The target was the polar-differentiation response regulator DivK.

Target sequence: MIENKLVIAVVDDDSRLLESMEDLLESTGYMARCFSSPVSLLTRGLGGIDLVITDIGMPDINGFELREIVQEVRPDIPVFLITGRHEIADQERAQGITGFFRKPFDGQALLAAIGEALHKRRMEGGHEN

Starting minibinder: SLEAELARLKAKLVSTKAELKIALDNGAPSKGGARAHRRIIRLIRRVIRNTKRSIKETKRRIAAQ

Folding the sequences together gives this model.
Amino acid sequence: MIENKLVIAVVDDDSRLLESMEDLLESTGYMARCFSSPVSLLTRGLGGIDLVITDIGMPDINGFELREIVQEVRPDIPVFLITGRHEIADQERAQGITGFFRKPFDGQALLAAIGEALHKRRMEGGHEN
Amino acid sequence: SLEAELARLKAKLVSTKAELKIALDNGAPSKGGARAHRRIIRLIRRVIRNTKRSIKETKRRIAAQ
Repeated sequence: MIENKLVIAVVDDDSRLLESMEDLLESTGYMARCFSSPVSLLTRGLGGIDLVITDIGMPDINGFELREIVQEVRPDIPVFLITGRHEIADQERAQGITGFFRKPFDGQALLAAIGEALHKRRMEGGHEN
Repeated sequence: SLEAELARLKAKLVSTKAELKIALDNGAPSKGGARAHRRIIRLIRRVIRNTKRSIKETKRRIAAQ
């Protein structure tokens, strides 16, 4: 509306992570929208959001389930998964998913992946109608 | 402490019920979104059920101290 910054939603119940992600994303030129709960994101809706980053290990609604819902509502936006847990089942489920990161993650690697996903989305979105 | 955890869970229940009311009052954003809206409502209700269960368990633990 005032500015055409790309909007990245970050979902994690750890407020320290949300603050550091906001700093990283905004220093790069993105607008960060931080949510401490997947319920809050889903209730507010996905309008105006260009990419979602979600923790996997959230109570009640895990990141894999949130990704499924986002893909159903907004199949056009990429969803990245981050985790602080070393569950073998999570790693197997994440096979083939672009944008899977383990905490602690390399901020430059994350930013590069975000840029690639948003560039790819823009190329594909050029065929809208 | 268990008392602090119980207070946290009760607050979570109140806020999650408020989110459910918002989601129900808004309805589906469009006819094409009705399935996703129903899924979202089911998930919020699941969170409420899980929170109620946790409250009961925490109360049992407090009573057993």

All structures and effects on binding described here were predicted by computation, and none was measured.

## Trial 1: I22E+R39V

In the starting design, the first template, binder Ile22 rested against target Thr43, while binder Arg39 formed salt bridges with target Glu68 and Glu72 and lay against Ile69. In silico, I22E+R39V lowered affinity sharply. No reliable binding mode emerged, plausibly because valine could not pair with the glutamates and a charge had replaced a hydrophobic contact.

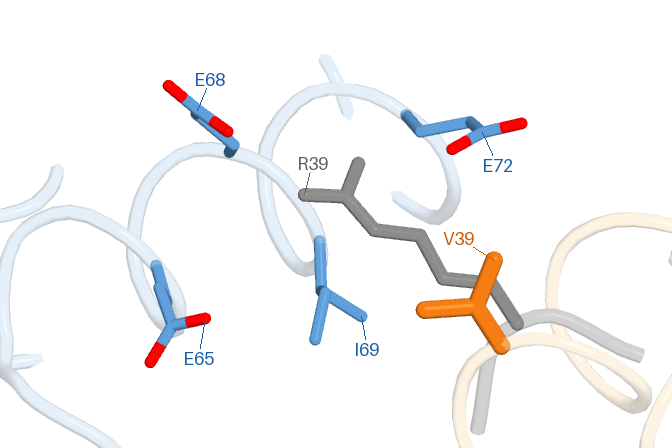
R39V near target Glu65, Glu68, Ile69 and Glu72, with the old side chain gray, the new one orange and target residues blue. These views use one predicted model apiece and draw its polar contacts as dashes; the text goes by what most predictions agree on, which may be fewer bonds.

## Trial 2: K12G+E19V+A23T

Binder Lys12 formed a salt bridge with target Asp60. Binder Glu19 paired with target Arg44 and touched Val39 and Thr43, the latter also grazed by binder Ala23. The K12G+E19V+A23T interface was predicted to bind far worse. The binder could not be placed with confidence. Lost charge pairs may have contributed, as may glycine's tendency to destabilize helices.

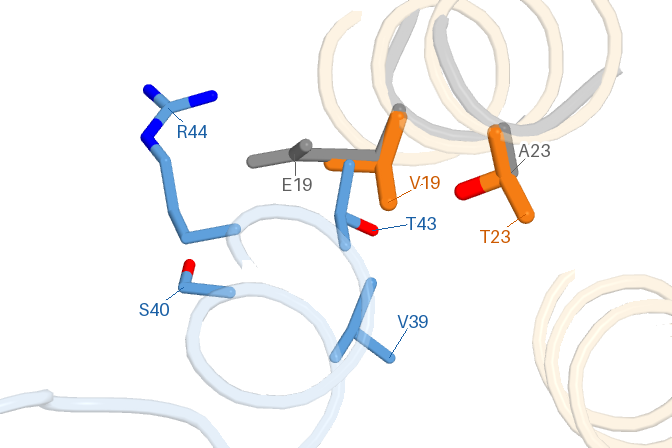
E19V and A23T overlaid on the template's pose, with target Val39, Ser40, Thr43 and Arg44.

## Trial 3: K12H+I40V

These mutations replaced binder Lys12, the partner of target Asp60, and binder Ile40, which sat against target Leu42 and Ile69. Their computed effect was unfavorable for binding. His12 hydrogen-bonded to Asp60 in place of the salt bridge, Val40 reached only Leu42, and binder Asn50 lost its hydrogen bond to Asp60. Both polar pairing and hydrophobic packing thus appeared to suffer.

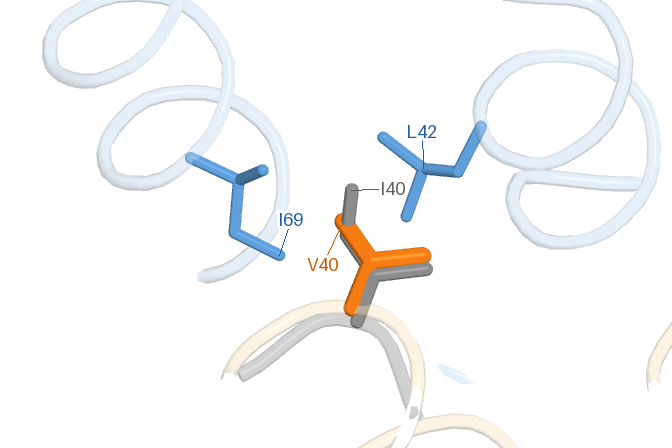
I40V with target Leu42 and Ile69.

## Trial 4: E19L+R46H

Binder Glu19 contacted target Val39, Thr43 and Arg44. On the second helix, binder Arg46 formed a salt bridge with target Glu65 and a hydrogen bond to the Asp60 backbone. With E19L+R46H, predicted affinity fell. Leu19 touched target Val39, Ser40 and Thr43 but gave up Arg44, while His46 only grazed Asp60. Histidine, shorter and mostly uncharged, was probably a poor substitute for arginine, although its effect was not isolated.

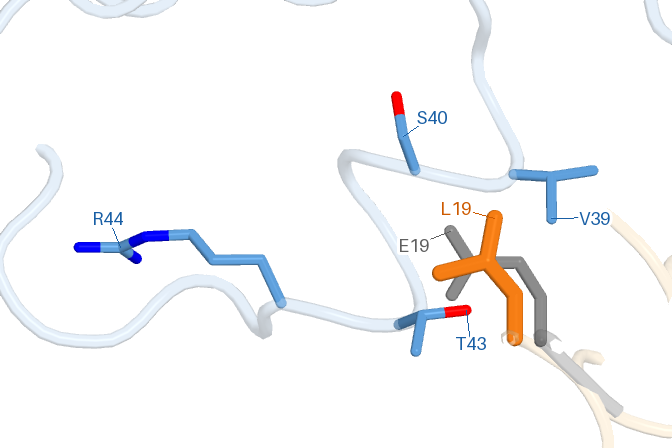
E19L with target Val39, Ser40, Thr43 and Arg44.

## Trial 5: E19D+R35V

This trial shortened binder Glu19, the partner of target Arg44, and replaced binder Arg35, which only brushed target Glu72. In the E19D+R35V variant, modelled recognition of the target was essentially intact, and the template was retained. Asp19 kept its contacts with target Val39 and Thr43 without the salt bridge, and Val35 remained marginal. The pairing with Arg44 therefore seemed dispensable.

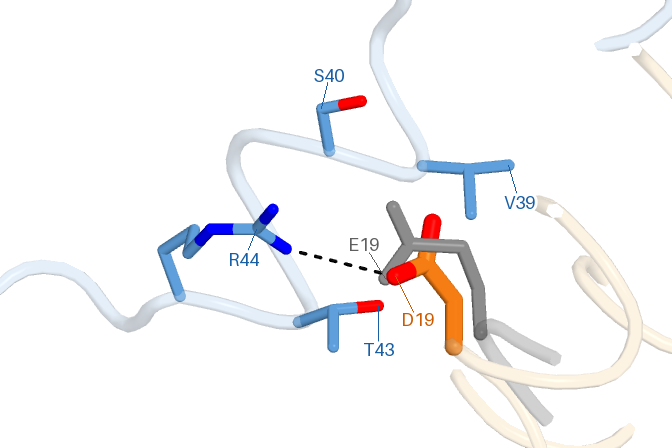
E19D with target Val39, Ser40, Thr43 and Arg44.

## Trial 6: E19N+G33M

Binder Glu19, beside target Val39, Thr43 and Arg44, was mutated together with Gly33, a binder loop residue with no lasting target contact. In silico, E19N+G33M raised affinity, and the variant became the template. Asn19 still lay against Val39 and Thr43, while Met33 reached target Val73. The added hydrophobic contact offered a plausible explanation, but neither mutation was tested alone.

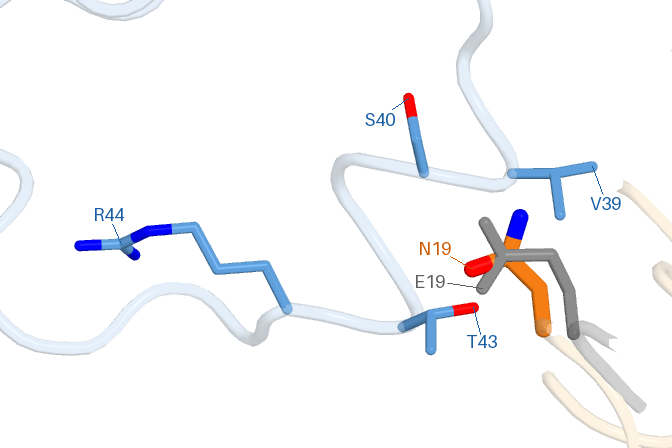
E19N with target Val39, Ser40, Thr43 and Arg44.

## Trial 7: A23M+S30Y+K31E

Binder Ala23 scarcely met target Thr43, and Ser30 and Lys31 in the binder's loop made no persistent contact. The A23M+S30Y+K31E interface was expected to bind much worse. No dependable complex was obtained. The sparse original contacts did not explain this, although added bulk or the charge reversal could have disturbed the loop region.

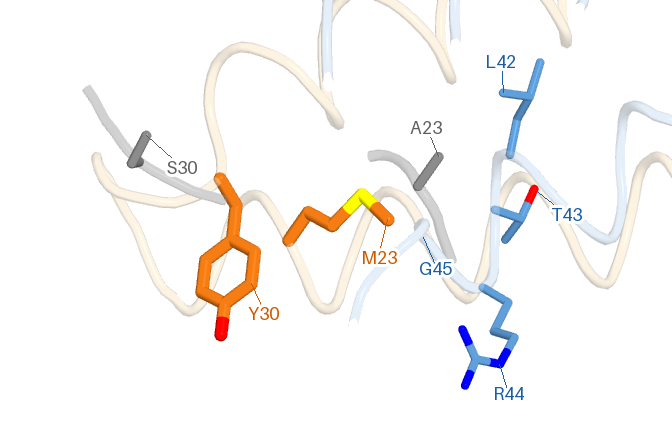
A23M and S30Y overlaid on the template's pose, with target Leu42, Thr43, Arg44 and Gly45.

## Trial 8: I22T+S30Y+N50Q

In the template, binder Ile22 leaned on target Thr43, binder Ser30 had no steady partner, and binder Asn50 only skimmed target Asp60. The predicted effect of I22T+S30Y+N50Q was strongly unfavorable for binding. The binder's position became uncertain, perhaps through reduced packing at position 22 or a poorly accommodated longer amide at position 50.

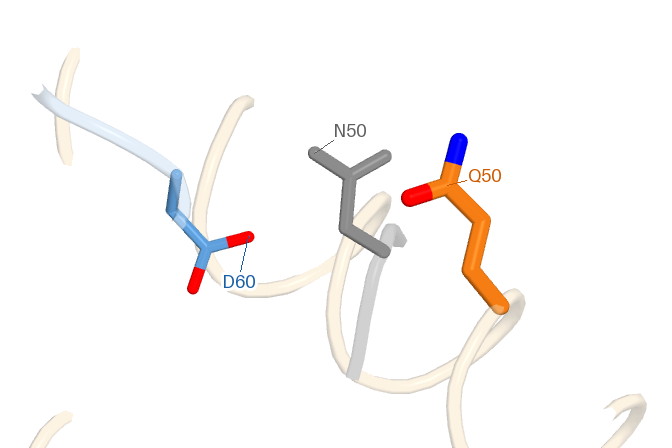
N50Q overlaid on the template's pose, with target Asp60.

## Trial 9: A23M+N50Q

Binder Ala23 and Asn50, in glancing contact with target Thr43 and Asp60 respectively, were both lengthened. With A23M+N50Q, computed affinity fell steeply. No convincing arrangement was found even with the loop sequence unchanged, suggesting that at least one of these positions had little room for a longer side chain.

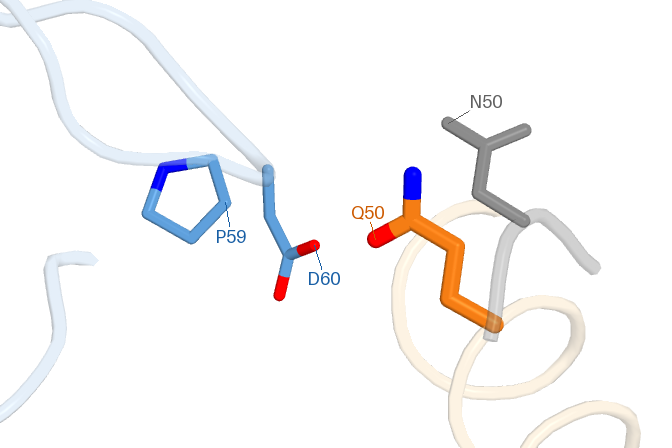
N50Q with target Pro59 and Asp60.

## Trial 10: S30Y+N50Q

This pair altered the binder's unengaged Ser30 and its Asn50, at the edge of target Asp60. In the S30Y+N50Q variant, predicted recognition was far poorer. The complex was again ill defined. N50Q was common to this trial and the preceding two, which cast suspicion on glutamine without isolating it.

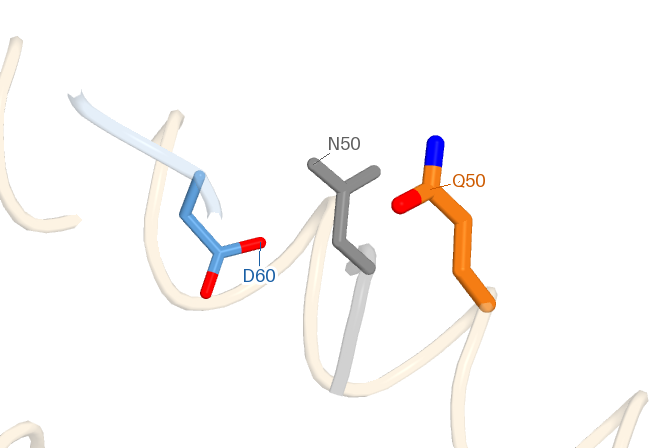
N50Q superimposed on the template's pose beside target Asp60.

## Trial 11: N19M+A23I+L43K

Binder Asn19 touched target Val39 and Thr43, binder Ala23 grazed Thr43, and binder Leu43 nestled against target Ile61 and Ile69. In silico, N19M+A23I+L43K greatly reduced affinity. No trustworthy pose resulted. Placing a charged lysine against the isoleucines was probably costly, and the larger residues on the first helix may have added strain.

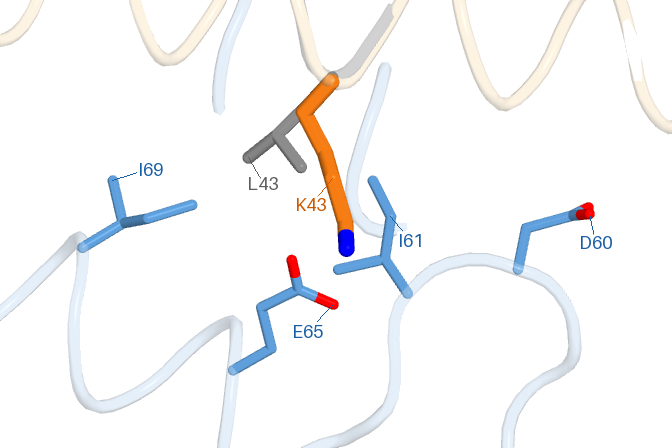
L43K overlaid on the template's pose, with target Asp60, Ile61, Glu65 and Ile69.

## Trial 12: N19Q+R35N+R39I

Binder Asn19 lay on target Val39 and Thr43, binder Arg35 brushed target Glu72, and binder Arg39 engaged target Glu68, Ile69 and Glu72. The N19Q+R35N+R39I interface was modelled as binding far worse. The binder had no reliable placement. As in trial 1, removing positive charge opposite the target's acidic helix was a likely contributor.

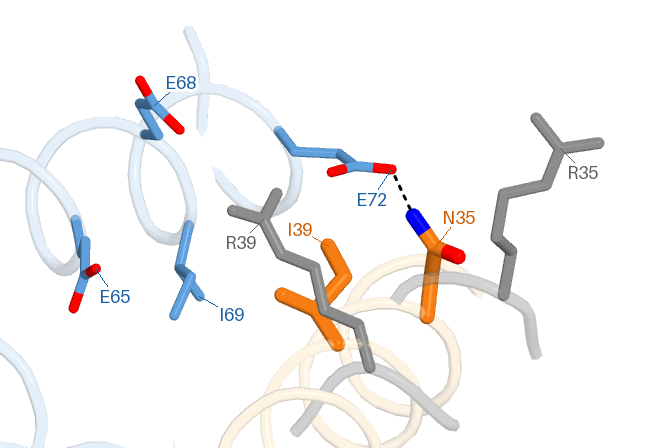
R39I and R35N with target Glu65, Glu68, Ile69 and Glu72.

## Trial 13: A36Y+I40Y

On the second helix, binder Ala36 sat against target Glu72, and binder Ile40 against target Leu42 and Ile69. The computed effect of A36Y+I40Y was highly unfavorable for binding. No well-defined complex formed in the model, presumably because aromatic rings on successive helical turns were too bulky for this closely fitted surface.

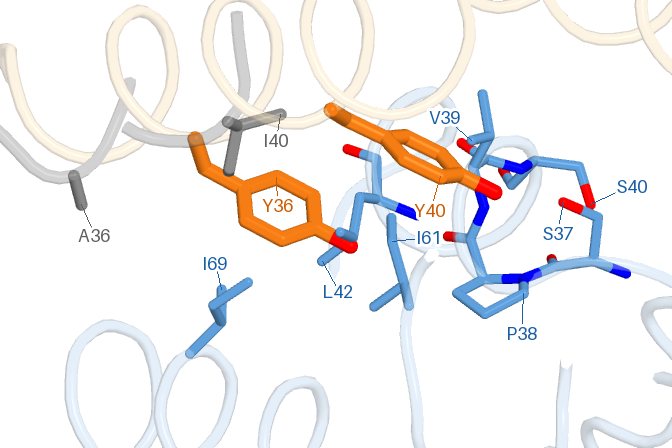
I40Y and A36Y overlaid on the template's pose, with target Ser37, Pro38, Val39, Ser40, Leu42, Ile61 and Ile69.

## Trial 14: K12Y+R46K

Binder Lys12 paired with target Asp60, while binder Arg46 linked that residue's backbone with target Glu65. With K12Y+R46K, predicted affinity dropped. The binder adopted a different pose, with Tyr12 against target Ile69 and Glu72 and Lys46 against target Val39. The original polar contacts may therefore have helped to orient the helices, and keeping a positive charge at position 46 did not suffice here.

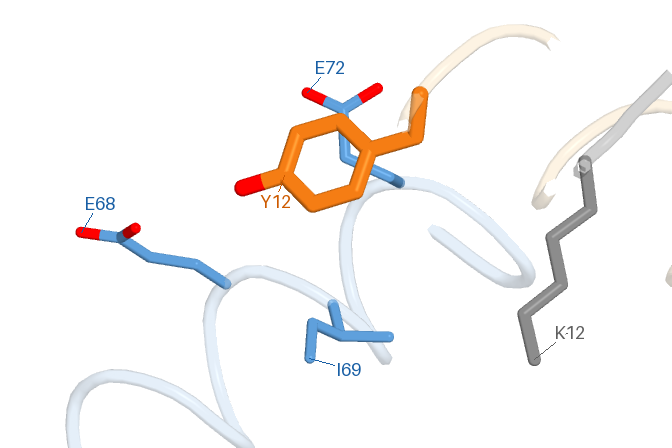
K12Y with target Glu68, Ile69 and Glu72, the template overlaid on the variant's pose.

## Trial 15: A36K+R39V

Binder Ala36 and Arg39 both contacted target Glu72, and the arginine also reached Glu68 and Ile69. In the A36K+R39V variant, modelled recognition was much poorer. The pose changed, bringing Val39 onto target Ile61 and Lys36 close to the like charge of target Arg93. A lysine one turn away apparently could not replace the arginine's salt bridges.

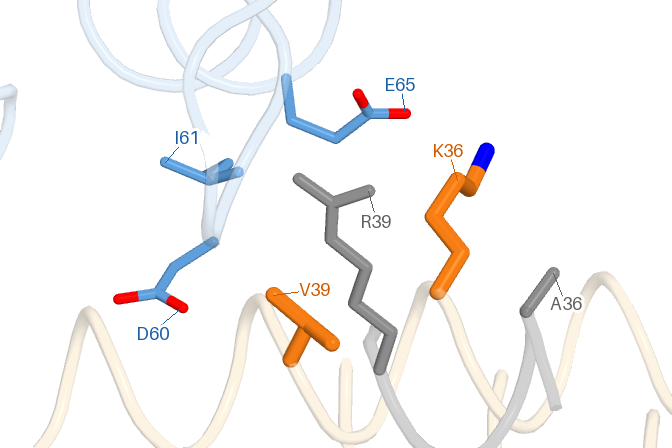
R39V and A36K with target Asp60, Ile61 and Glu65, the template overlaid on the variant's pose.

## Trial 16: N19H+I44L

Binder Asn19 and Ile44 both touched target Val39, with Asn19 also meeting target Thr43. In silico, N19H+I44L lowered affinity severely. His19 and Leu44 kept those partners, but binder Ile22 lost its contact with Thr43. The altered shapes may have nudged the first helix, although the contacts hardly explained so large a decline.

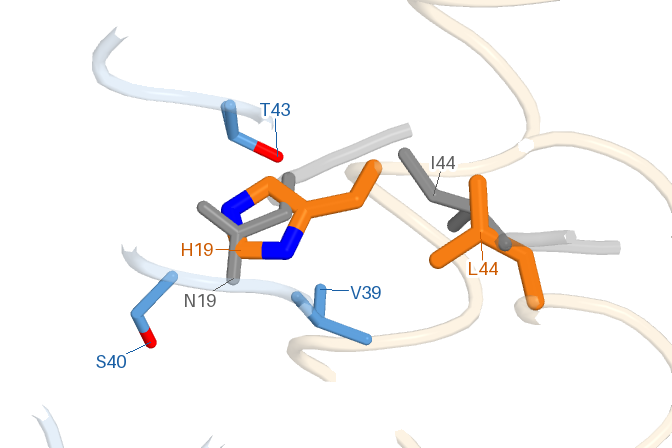
N19H and I44L with target Val39, Ser40 and Thr43.

## Trial 17: S30Y+H37R+K56A

The binder's Ser30, in the loop, and His37 and Lys56, on the second helix, all lacked stable target contacts. The S30Y+H37R+K56A interface was predicted to bind better, and this variant became the template. Tyr30 hydrogen-bonded to the backbone of target Leu42 and lay against Leu42 and Val73, while binder Asn19 gained a hydrogen bond to target Thr43. Arg37 and Ala56 remained unengaged.

Tyrosine seemed suited to this site, offering a ring to the nonpolar side chains and a hydroxyl to the backbone. Its earlier poor showings may have reflected the accompanying mutations, or a need for indirect support from H37R or K56A.

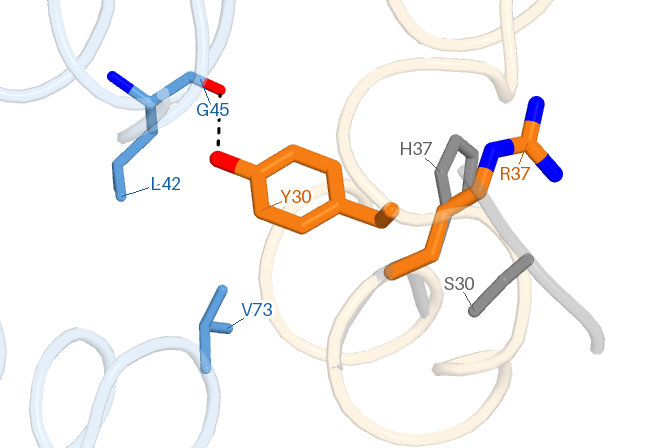
S30Y and H37R with target Leu42, Gly45 and Val73, the earlier binder overlaid on the variant's pose.

## Trial 18: Y30S+S54D

Binder Tyr30, which engaged target Leu42 and Val73, was returned to serine, and binder Ser54, with no regular partner, became aspartate. The predicted effect of Y30S+S54D was strongly unfavorable for binding. Ser30 made no lasting contact, binder Asn19 lost its hydrogen bond to target Thr43, and binder Val47 parted from target Val39. This supported an anchoring role for the tyrosine, although added negative charge facing an acidic target could also have contributed.

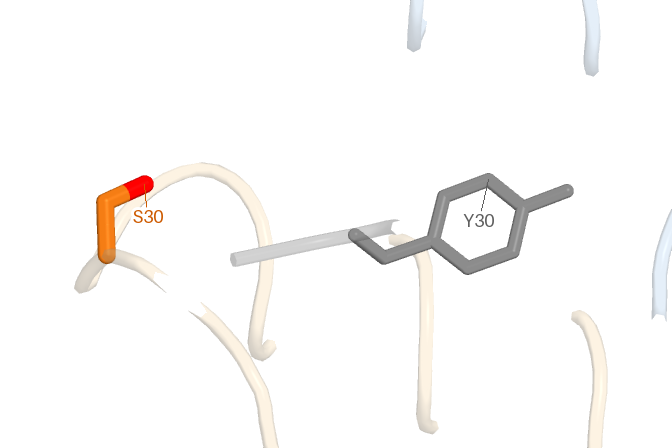
Y30S with the template overlaid on the variant's pose and no target residue near enough to draw.

## The resulting design and the preferences of DivK

The best design came from trial 17 and carried E19N+S30Y+G33M+H37R+K56A. Its interface was modelled with confidence, and it was predicted to bind far better than the starting design.

Final minibinder: SLEAELARLKAKLVSTKANLKIALDNGAPYKGMARARRRIIRLIRRVIRNTKRSIAETKRRIAAQ

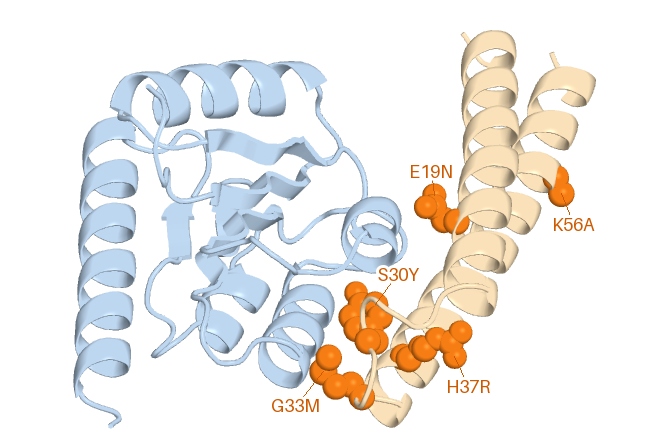
The whole final complex, with the target pale blue, the binder pale orange and side chains that differ from the start as orange spheres.

The predictions favored a compact aliphatic center, with binder Ile40, Leu43, Ile44 and Val47 covering target Val39, Leu42, Ile61 and Ile69. Around it, they favored long basic side chains opposite the target's acidic residues: binder Arg39 for Glu68 and Glu72, Arg46 for Glu65 and the Asp60 backbone, and Lys12 for Asp60, which binder Asn50 also hydrogen-bonded. Near target Thr43, the preferred binder combined a short polar residue at position 19 with Ile22 and needed no salt bridge to target Arg44. In the binder's loop, Tyr30 and Met33 extended the hydrophobic contact across target Leu42 and Val73.

The predictions disfavored variants that replaced the binder's Lys12, Arg39 or Arg46, placed a charge at position 43, reshaped Ile40 or Ile44, or enlarged Ala23, Ala36 or Asn50. Because every trial combined mutations, these preferences for individual positions remained inferences.